User: The target is a bacterial YafQ family toxin from a type II toxin-antitoxin system: MLTPEKSTQFKRDQRKAEKQGKDFAKLRDVIKLLLEEKPLPQKCVDHLLSGNWKGYRDCHIENDWVLIYKIDKSQKVLLLQRLGSHAELFG

My starting antibody Fv, numbered sequentially along each chain, is: VH: EVQLVQSGAEVKKPGESLKISCKGSGYNFAYSFMGWVRQMPGKGLEWMGIISPARRFIRYSPSFQGQVTISADKSITTAYLQWSSLKASDTAMYYCARDDPNTNSFYFDLWGQGTLVTVSS VL: DIVMTQTPLSSPVTLGQPASISCRSSQSSEETKYKTYVSWLQQRPGQPPRLLIYENSKRASGVPDRFSGSGAGTDFTLKISRVEAEDVGVYYCMQFIDIEFTFGGGTKVEIK

The predicted pose of the binder on its target:
């Protein structure tokens, strides 16, 4: 089971999502699967990113609500990097 | 009623550009996934790529990466498949297909009628 | 890359007799530790494909119960218990893995 770490930017993203009324039960379910190293639902379209995000993964909590994360297997850490819409994260 | 309606048949010459369309109606187009599938004359089905407009997500089949452009316009619920320079080998039937939005697994539950593209000298 | 291999390529069948179509995924046994999903499509002559079976064994709306799907891991089967004239066409399996869709090569069902 991985240990979660939140980036400074993720903490800000999380507070913004709370004010937007996002469904944090869905986020919690996804994070639980990641911490347990279990597969995500197919519609999360979990995939590796490239370019400036090389080494990070993108998964969709729902429609246009994206989690950017990285797993450090040597440290057994799940790094929660960003959370937001595609425009907020990649725009 | 849920429908996918594709643009009409095309007759083109090698080197010409082409953009064909697939209009989805009767469902939440922007929040769904739409795939493009090629069927060459007398051949099987080949997945070309998939798009979800609201997710700003596009994935191409490795065989088609760089060969076509997939896009969508949410305001008119229309997906597009586009070539910058057609080849004779692009002669085929092209289908759009919707992924079932009501499940967490991927399968194409609704198909357009197809657009026949003929590319000949 | 994942390859879906269908057998047979052609299945001539007497009306009222059963037909069975197999589909094998090239993914390794280690890759099958996650639940895998196969769907089956029917393409009648001159028509677009139509969904028959999804999630290995579930029939799509309006599909007769003479169509059944089964399988797990890398081996999947579509069965038609009693073939009717309207079942003539090409049948395709399809799998989604790693954000890629893969179709089998197709099986032509025809009345002999």
């Amino acid at each position: 089971m991985l240990t979660p770490e939140k980036s400074t930017q993720f903490k800000r993203d999380q507070r913004k999502a709370e004010k937007q009324g996002k469904d944090f039960a869905k986020l919690r379910d996804v994070i639980k699967l990641l911490l347990e190293e279990k597969p995500l639902p197919q519609k999360c379209v979990d995939h590796l990113l490239s370019g400036n995000w090389k080494g990070y993964r993108d998964c969709h909590i729902e429609n246009d609500w994206v989690l950017i994360y990285k797993i450090d297997k040597s440290q057994k850490v799940l790094l929660l990097q960003r959370l937001g819409s595609h425009a907020e994260l990649f725009g | 009623e849920v429908q996918l309606v594709q643009s009409g048949a095309e007759v083109k010459k090698p080197g010409e550009s082409l953009k064909i369309s697939c209009k989805g109606s009767g469902y939440n187009f922007a929040y769904s996934f739409m795939g493009w599938v090629r069927q060459m004359p007398g051949k099987g089905l080949e997945w070309m790529g998939i798009i979800s407009p609201a997710r700003r997500f596009i994935r191409y089949s490795p065989s088609f990466q760089g060969q076509v452009t997939i896009s969508a316009d949410k305001s008119i619920t229309t997906a597009y498949l586009q070539w910058s320079s057609l080849k004779a080998s692009d002669t085929a039937m092209y289908y759009c297909a919707r992924d079932d939005p009501n499940t967490n697994s991927f399968y194409f539950d609704l198909w357009g009628q197809g657009t026949l593209v003929t590319v000949s000298s | 890359d994942i390859v879906m291999t269908q057998t047979p390529l052609s299945s001539p069948v007497t009306l009222g007799q059963p037909a069975s179509i197999s589909c094998r995924s090239s993914q390794s046994s280690e890759e099958t530790k996650y639940k895998t999903y196969v769907s089956w499509l029917q393409q009648r002559p001159g028509q677009p494909p139509r969904l028959l079976i999804y999630e290995n064994s579930k029939r799509a709306s309006g599909v007769p119960d003479r169509f059944s799907g089964s399988g797990a891991g890398t081996d999947f089967t579509l069965k038609i218990s009693r073939v009717e004239a309207e079942d003539v066409g090409v049948y395709y399996c399809m799998q989604f893995i790693d954000i890629e869709f893969t179709f089998g090569g197709g099986t032509k069902v025809e009345i002999k």

Model: All structures and binding effects here are computational predictions, not experimental measurements.

User: Would ordering heavy-chain Asn104→Asp with light-chain Lys33→Arg give me a better binder than I have now?

Model: Yes, a better binder is predicted, making this the current lead. The start has no reliably modelled binding position, but this variant does. Heavy-chain Asp104, in CDR-H3, rests against target Pro41 and forms backbone hydrogen bonds with target Gln42 and Lys43. Light-chain Arg33, in CDR-L1, makes a salt bridge to target Asp46 and a hydrogen bond to target Tyr69, despite lying against the target's similarly charged Arg57. Either substitution could be responsible.

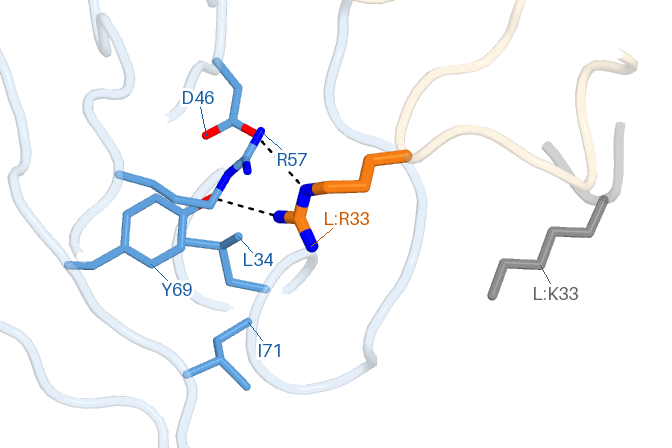
Light-chain Lys33→Arg is shown near target Asp46, Arg57 and Tyr69, with the old side chain overlaid in gray, the new one orange and target residues blue. The close-ups each come from a single predicted structure, whose polar contacts are dashed; only those that persist from model to model count as bonds in the text.

User: What's heavy-chain Asp104→Tyr likely to do to binding?

Model: Likely diminish it greatly. Aspartate sits where the loop's backbone meets that of target Gln42 and Lys43, and with tyrosine no convincing complex emerges. A bulky ring may obstruct that close approach, or the negative charge may matter near the lysine.

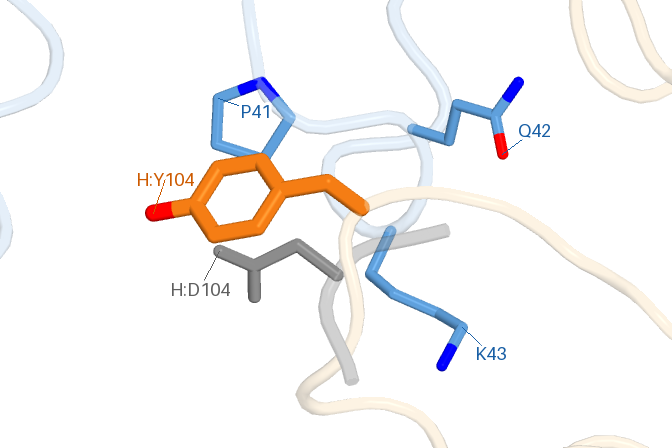
Heavy-chain Asp104→Tyr is overlaid on the current lead beside target Pro41, Gln42 and Lys43.

User: I'm thinking about heavy-chain Ala54→Tyr with light-chain Ile99→Tyr. Worth it?

Model: Probably not; binding is predicted to fall. Heavy-chain Ala54, in CDR-H2, touches target Asn63 and shares a backbone hydrogen bond with target Asp64. Light-chain Ile99, in CDR-L3, meets target Val45. The variant cannot be placed reliably, perhaps because one or both sites lack room for tyrosine.

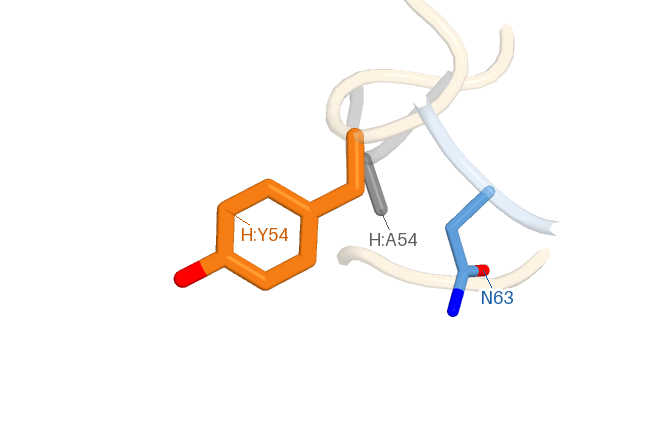
Heavy-chain Ala54→Tyr is overlaid on the current lead beside target Asn63.

User: Would heavy-chain Thr103→Ser with light-chain Ile99→Asn give me a better binder?

Model: No, an equivalent binder is expected, so the current lead stays. Serine keeps threonine's backbone hydrogen bond to target Lys43, suggesting that the methyl group is dispensable. Asparagine still touches target Val45 and adds a hydrogen bond to the backbone of target Asp46, while heavy-chain Ser105 loses its backbone bond to target Lys43. Gain and loss may cancel.

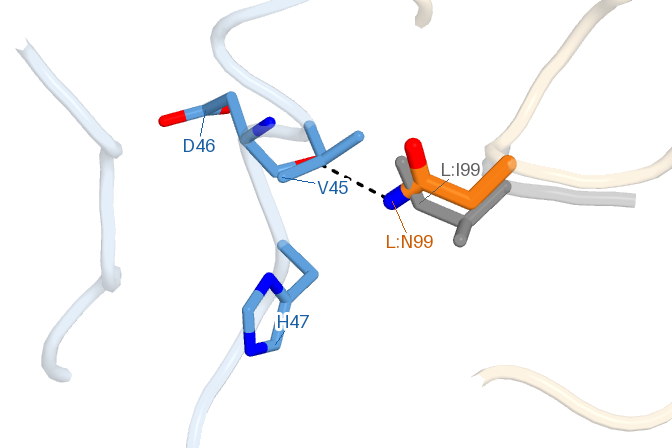
Light-chain Ile99→Asn is shown with target Val45, Asp46 and His47.

User: What are heavy-chain Asp99→Tyr and light-chain Ile99→Asp likely to do to binding?

Model: Likely diminish it sharply, with no dependable model of the complex. Tyrosine cannot make the salt bridge that heavy-chain Asp99, in CDR-H3, forms with target Lys43. The light-chain substitution would also put a negative charge against the target's nonpolar Val45, near its acidic Asp46. Either could be costly.

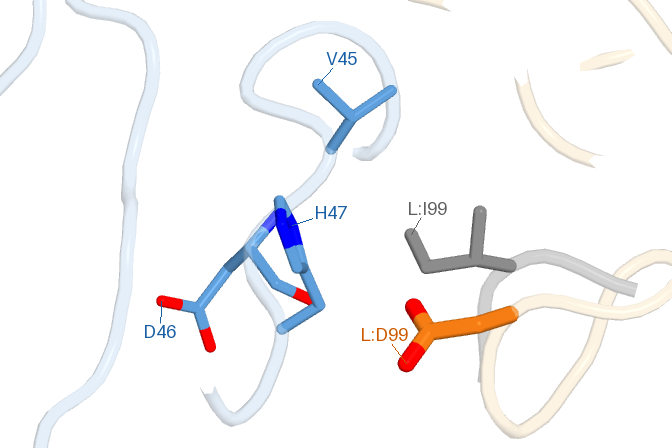
Light-chain Ile99→Asp is overlaid on the current lead near target Val45, Asp46 and His47.

User: Is heavy-chain Arg56→Asn with heavy-chain Phe106→Tyr worth trying?

Model: Probably not; binding is predicted to fall steeply. In the current lead, the arginine lies against target Asp64 and His86, and the CDR-H3 phenylalanine nestles among target Gln42, Lys43 and Val45. The variant's placement is uncertain, but asparagine may be too short, or tyrosine's hydroxyl may fit poorly.

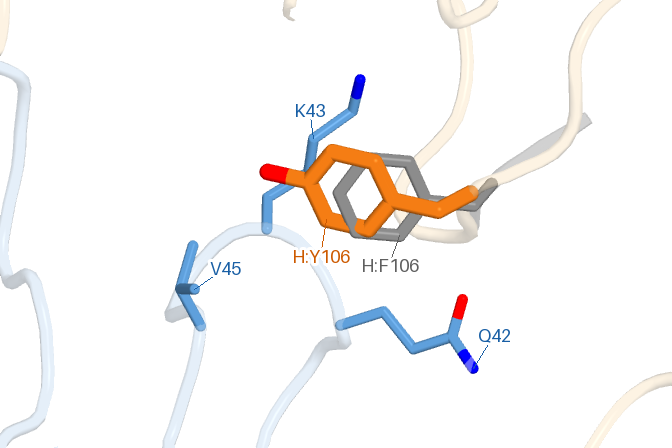
Heavy-chain Phe106→Tyr is shown with target Gln42, Lys43 and Val45.

User: Would ordering heavy-chain Arg55→Gln and Phe57→Asp give me a better binder?

Model: No, a worse binder is predicted, without a clear binding position. In CDR-H2, the arginine contacts target Asn63, while the phenylalanine covers target Val45 and His60. A small, charged aspartate seems a poor replacement for that ring, though losing the arginine may also contribute.

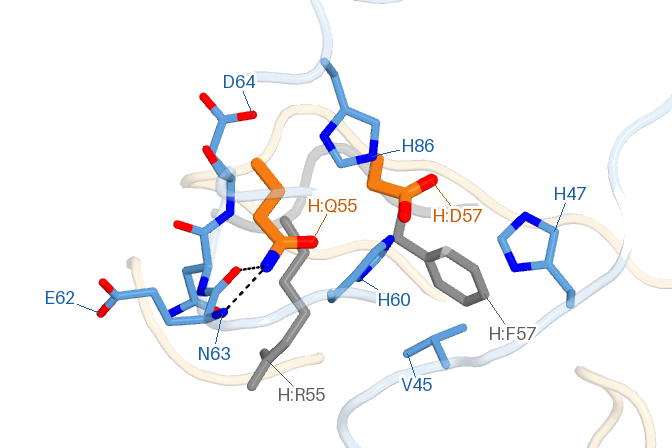
Heavy-chain Arg55→Gln and Phe57→Asp are shown near target Val45, His60 and Asn63.

User: What's the likely effect of heavy-chain Tyr31→Phe and Arg55→Gly?

Model: Binding is expected to diminish. Both the CDR-H1 tyrosine and the arginine touch target Asn63, and the variant has no trustworthy fit. Glycine removes a side chain and may loosen CDR-H2, but its effect cannot be separated from losing tyrosine's hydroxyl.

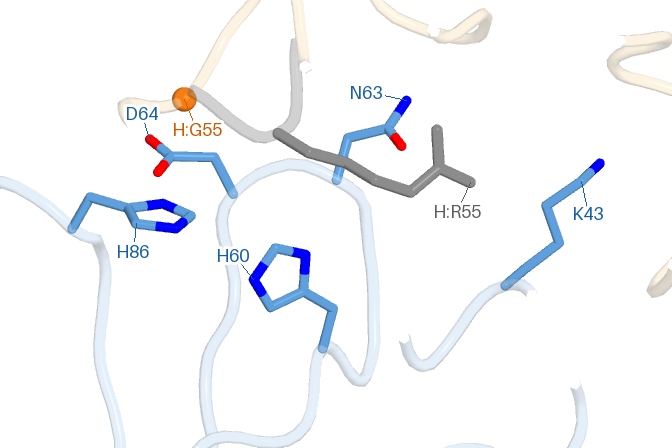
Heavy-chain Arg55→Gly is shown near target His60, Asn63 and Asp64.

User: I'm considering heavy-chain Tyr31→Thr with light-chain Tyr34→Ser. Worth it?

Model: Probably, yes. A gain in binding is predicted, and this becomes the current lead. Threonine keeps the contact with target Asn63, so a ring seems unnecessary there. In CDR-L1, serine gives up tyrosine's packing and hydrogen bond with target Asp46 and only grazes target Pro39 through Gln42. Meanwhile, heavy-chain Arg55 gains contact with target His60 and a backbone hydrogen bond to target His86, so the benefit may be indirect.

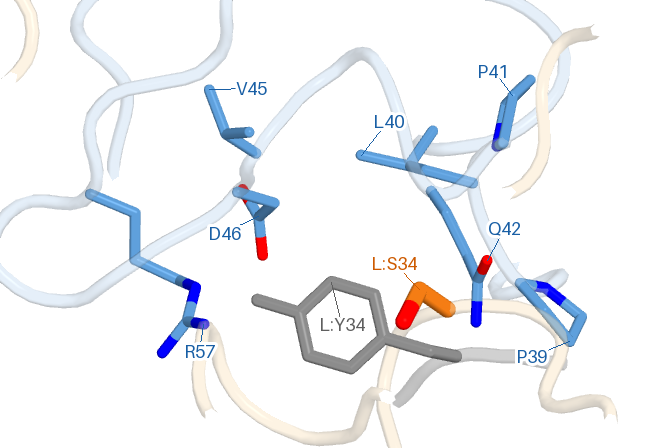
Light-chain Tyr34→Ser is shown with target Pro39 through Gln42 and Asp46.

User: Would heavy-chain Arg55→Thr with light-chain Arg33→Tyr improve on what I have now?

Model: No, a much worse binder is predicted. Heavy-chain Arg55 now hydrogen-bonds to target His60 and the backbone of target Lys43, while light-chain Arg33 pairs with target Asp46. Threonine lacks arginine's reach and tyrosine lacks its charge, which may explain why no credible complex is modelled.

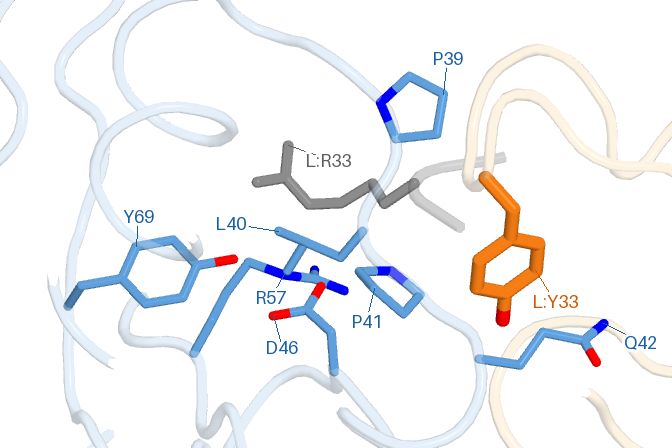
Light-chain Arg33→Tyr is overlaid on the current lead near target Asp46, Arg57 and Tyr69.

User: What are heavy-chain Arg59→Lys and Phe106→Tyr likely to do to binding?

Model: Likely diminish it greatly, and the variant cannot be positioned with confidence. The CDR-H2 arginine rests against target His47 and hydrogen-bonds to it; lysine keeps the charge but may miss that bond. Tyrosine again adds a hydroxyl where phenylalanine meets target Gln42, Lys43 and Val45. Its presence in both this variant and an earlier poor one makes it suspect, although neither tests it alone.

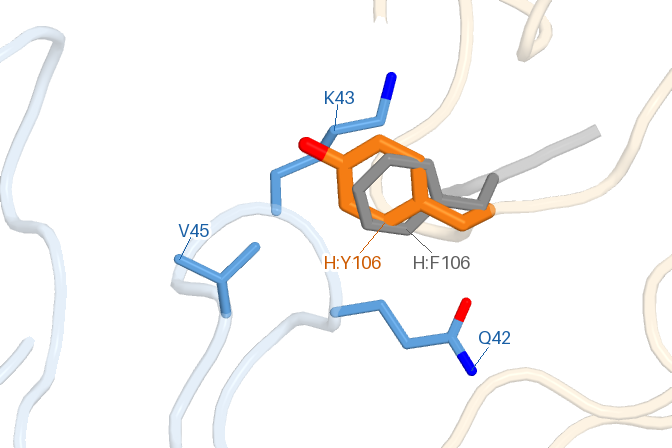
Heavy-chain Phe106→Tyr is shown beside target Gln42, Lys43 and Val45.

User: I'm thinking about heavy-chain Arg55→Glu and Arg56→Tyr. Worth it?

Model: Probably not; binding is predicted to fall severely, leaving the placement unresolved. The first arginine lies against target His60 and Asn63, the second against target His86. Removing both positive charges and adding a negative one plausibly suits this patch badly, with target Asp64 nearby.

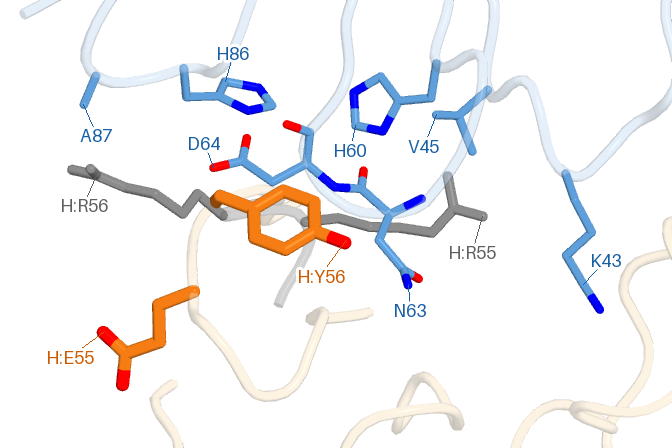
Heavy-chain Arg55→Glu and Arg56→Tyr are overlaid on the current lead near target His60, Asn63, Asp64 and His86.

User: Would ordering heavy-chain Phe106→Leu give me a better binder?

Model: Yes, a much better binder is predicted, and it becomes the current lead. Leucine keeps the backbone hydrogen bond to target Gln42 and the packing against target Gln42 and Lys43, but no longer reaches target Val45. Elsewhere, target Asp64 gains a backbone hydrogen bond with heavy-chain Ala54 and a salt bridge with heavy-chain Arg56, while heavy-chain Arg55 lets go of target His60 and His86. The gain belongs to this one substitution, perhaps because a smaller nonpolar side chain lets the antibody settle more favorably against the target.

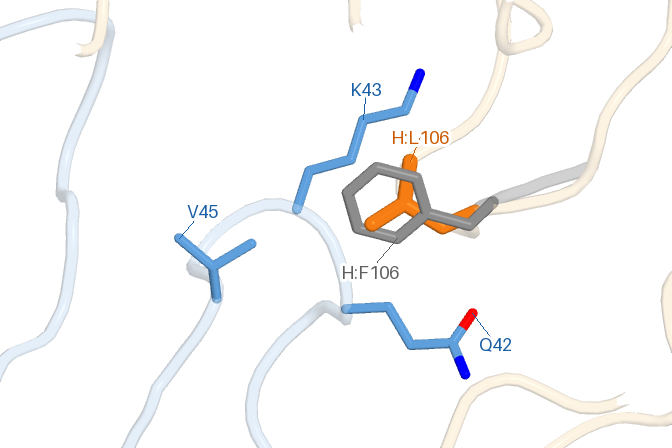
Heavy-chain Phe106→Leu is shown with target Gln42, Lys43 and Val45.

User: What are heavy-chain Phe57→Ser and Leu106→Tyr likely to do to binding?

Model: Likely diminish it sharply, with no reliable binding position. Serine removes the ring that covers target Val45, and tyrosine puts a larger, partly polar side chain where leucine fits against target Gln42 and Lys43. That agrees with the earlier variants carrying this tyrosine, but the lost phenylalanine could matter just as much.

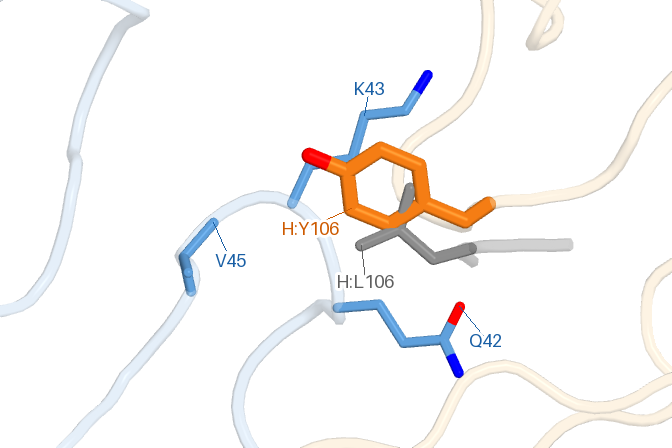
Heavy-chain Leu106→Tyr is shown with target Gln42, Lys43 and Val45.

User: Is heavy-chain Pro101→Asp with light-chain Ser34→Tyr worth trying?

Model: Probably, yes. A gain in binding is predicted, so this is now the current lead. In CDR-H3, aspartate only brushes target Lys43, as proline does. The light chain regains its original tyrosine, which merely grazes target Pro39, where serine skims a longer stretch. Heavy-chain Phe57 picks up contact with target His47, but light-chain Arg33 and Lys35 lose backbone hydrogen bonds to target Leu40, and that lysine loses another to target Gln42. These contacts do not clearly explain the gain, though extra negative charge near target Lys43 might help.

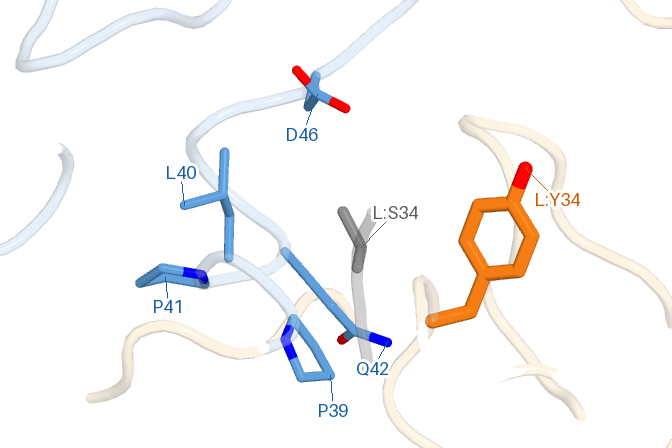
Light-chain Ser34→Tyr is shown with target Pro39 through Gln42 and Asp46.

User: Would heavy-chain Leu106→Asn with light-chain Tyr37→His give me a better binder?

Model: No, a far worse binder is expected, with no convincing complex. Leucine sits against target Gln42 and Lys43, whereas the CDR-L1 tyrosine hardly reaches target Gln42. Asparagine is close to leucine in size but polar, so lost nonpolar packing is a plausible cause. The histidine could also disturb the neighboring loops.

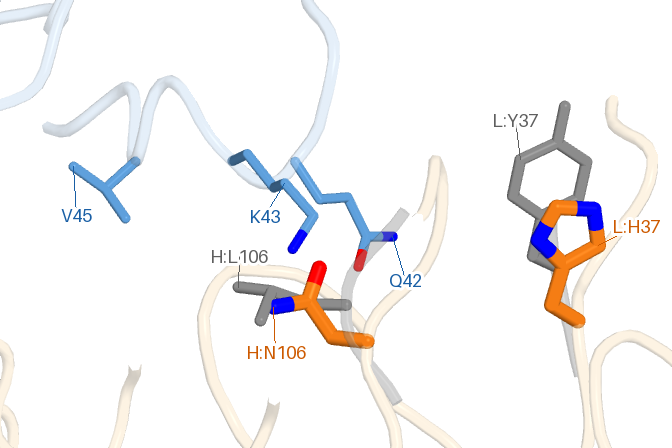
Heavy-chain Leu106→Asn and light-chain Tyr37→His are shown near target Gln42, Lys43 and Val45.

User: Which variant ranks highest overall?

Model: The current lead, which is predicted to bind far better than the start. It carries heavy-chain Tyr31→Thr, Pro101→Asp, Asn104→Asp and Phe106→Leu, plus light-chain Lys33→Arg. Its sequence is: VH: EVQLVQSGAEVKKPGESLKISCKGSGYNFATSFMGWVRQMPGKGLEWMGIISPARRFIRYSPSFQGQVTISADKSITTAYLQWSSLKASDTAMYYCARDDDNTDSLYFDLWGQGTLVTVSS VL: DIVMTQTPLSSPVTLGQPASISCRSSQSSEETRYKTYVSWLQQRPGQPPRLLIYENSKRASGVPDRFSGSGAGTDFTLKISRVEAEDVGVYYCMQFIDIEFTFGGGTKVEIK

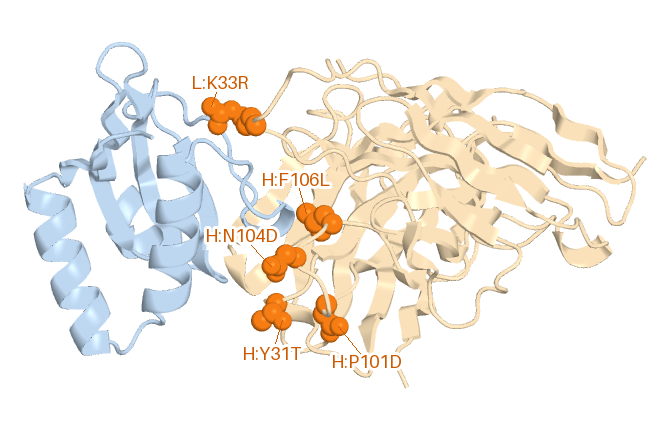
The whole final complex is shown with the target pale blue, the binder pale orange and the side chains that differ from the start as orange spheres.

User: What does this target want from a binder?

Model: The predictions favor a CDR-H3 that fits closely around target Pro41, Gln42 and Lys43. Heavy-chain Asp99 supplies a salt bridge to that lysine, Asp104 makes backbone hydrogen bonds, and Leu106 provides a medium-sized nonpolar side chain that outperforms phenylalanine.

Around that core, they favor a small heavy-chain Ala54 and long, positive Arg55 and Arg56 facing target Asn63, Asp64 and His86. Heavy-chain Phe57 and light-chain Ile99 cover target Val45 and His47, although asparagine appears tolerable in place of the isoleucine. Light-chain Arg33 offers a positive partner for target Asp46.

They disfavor tyrosine at heavy-chain position 104. With less certainty, because the substitutions come in pairs, they also argue against tyrosine or asparagine at heavy-chain position 106, acidic side chains beside target Val45, and giving up the interface arginines or the salt bridge to target Lys43.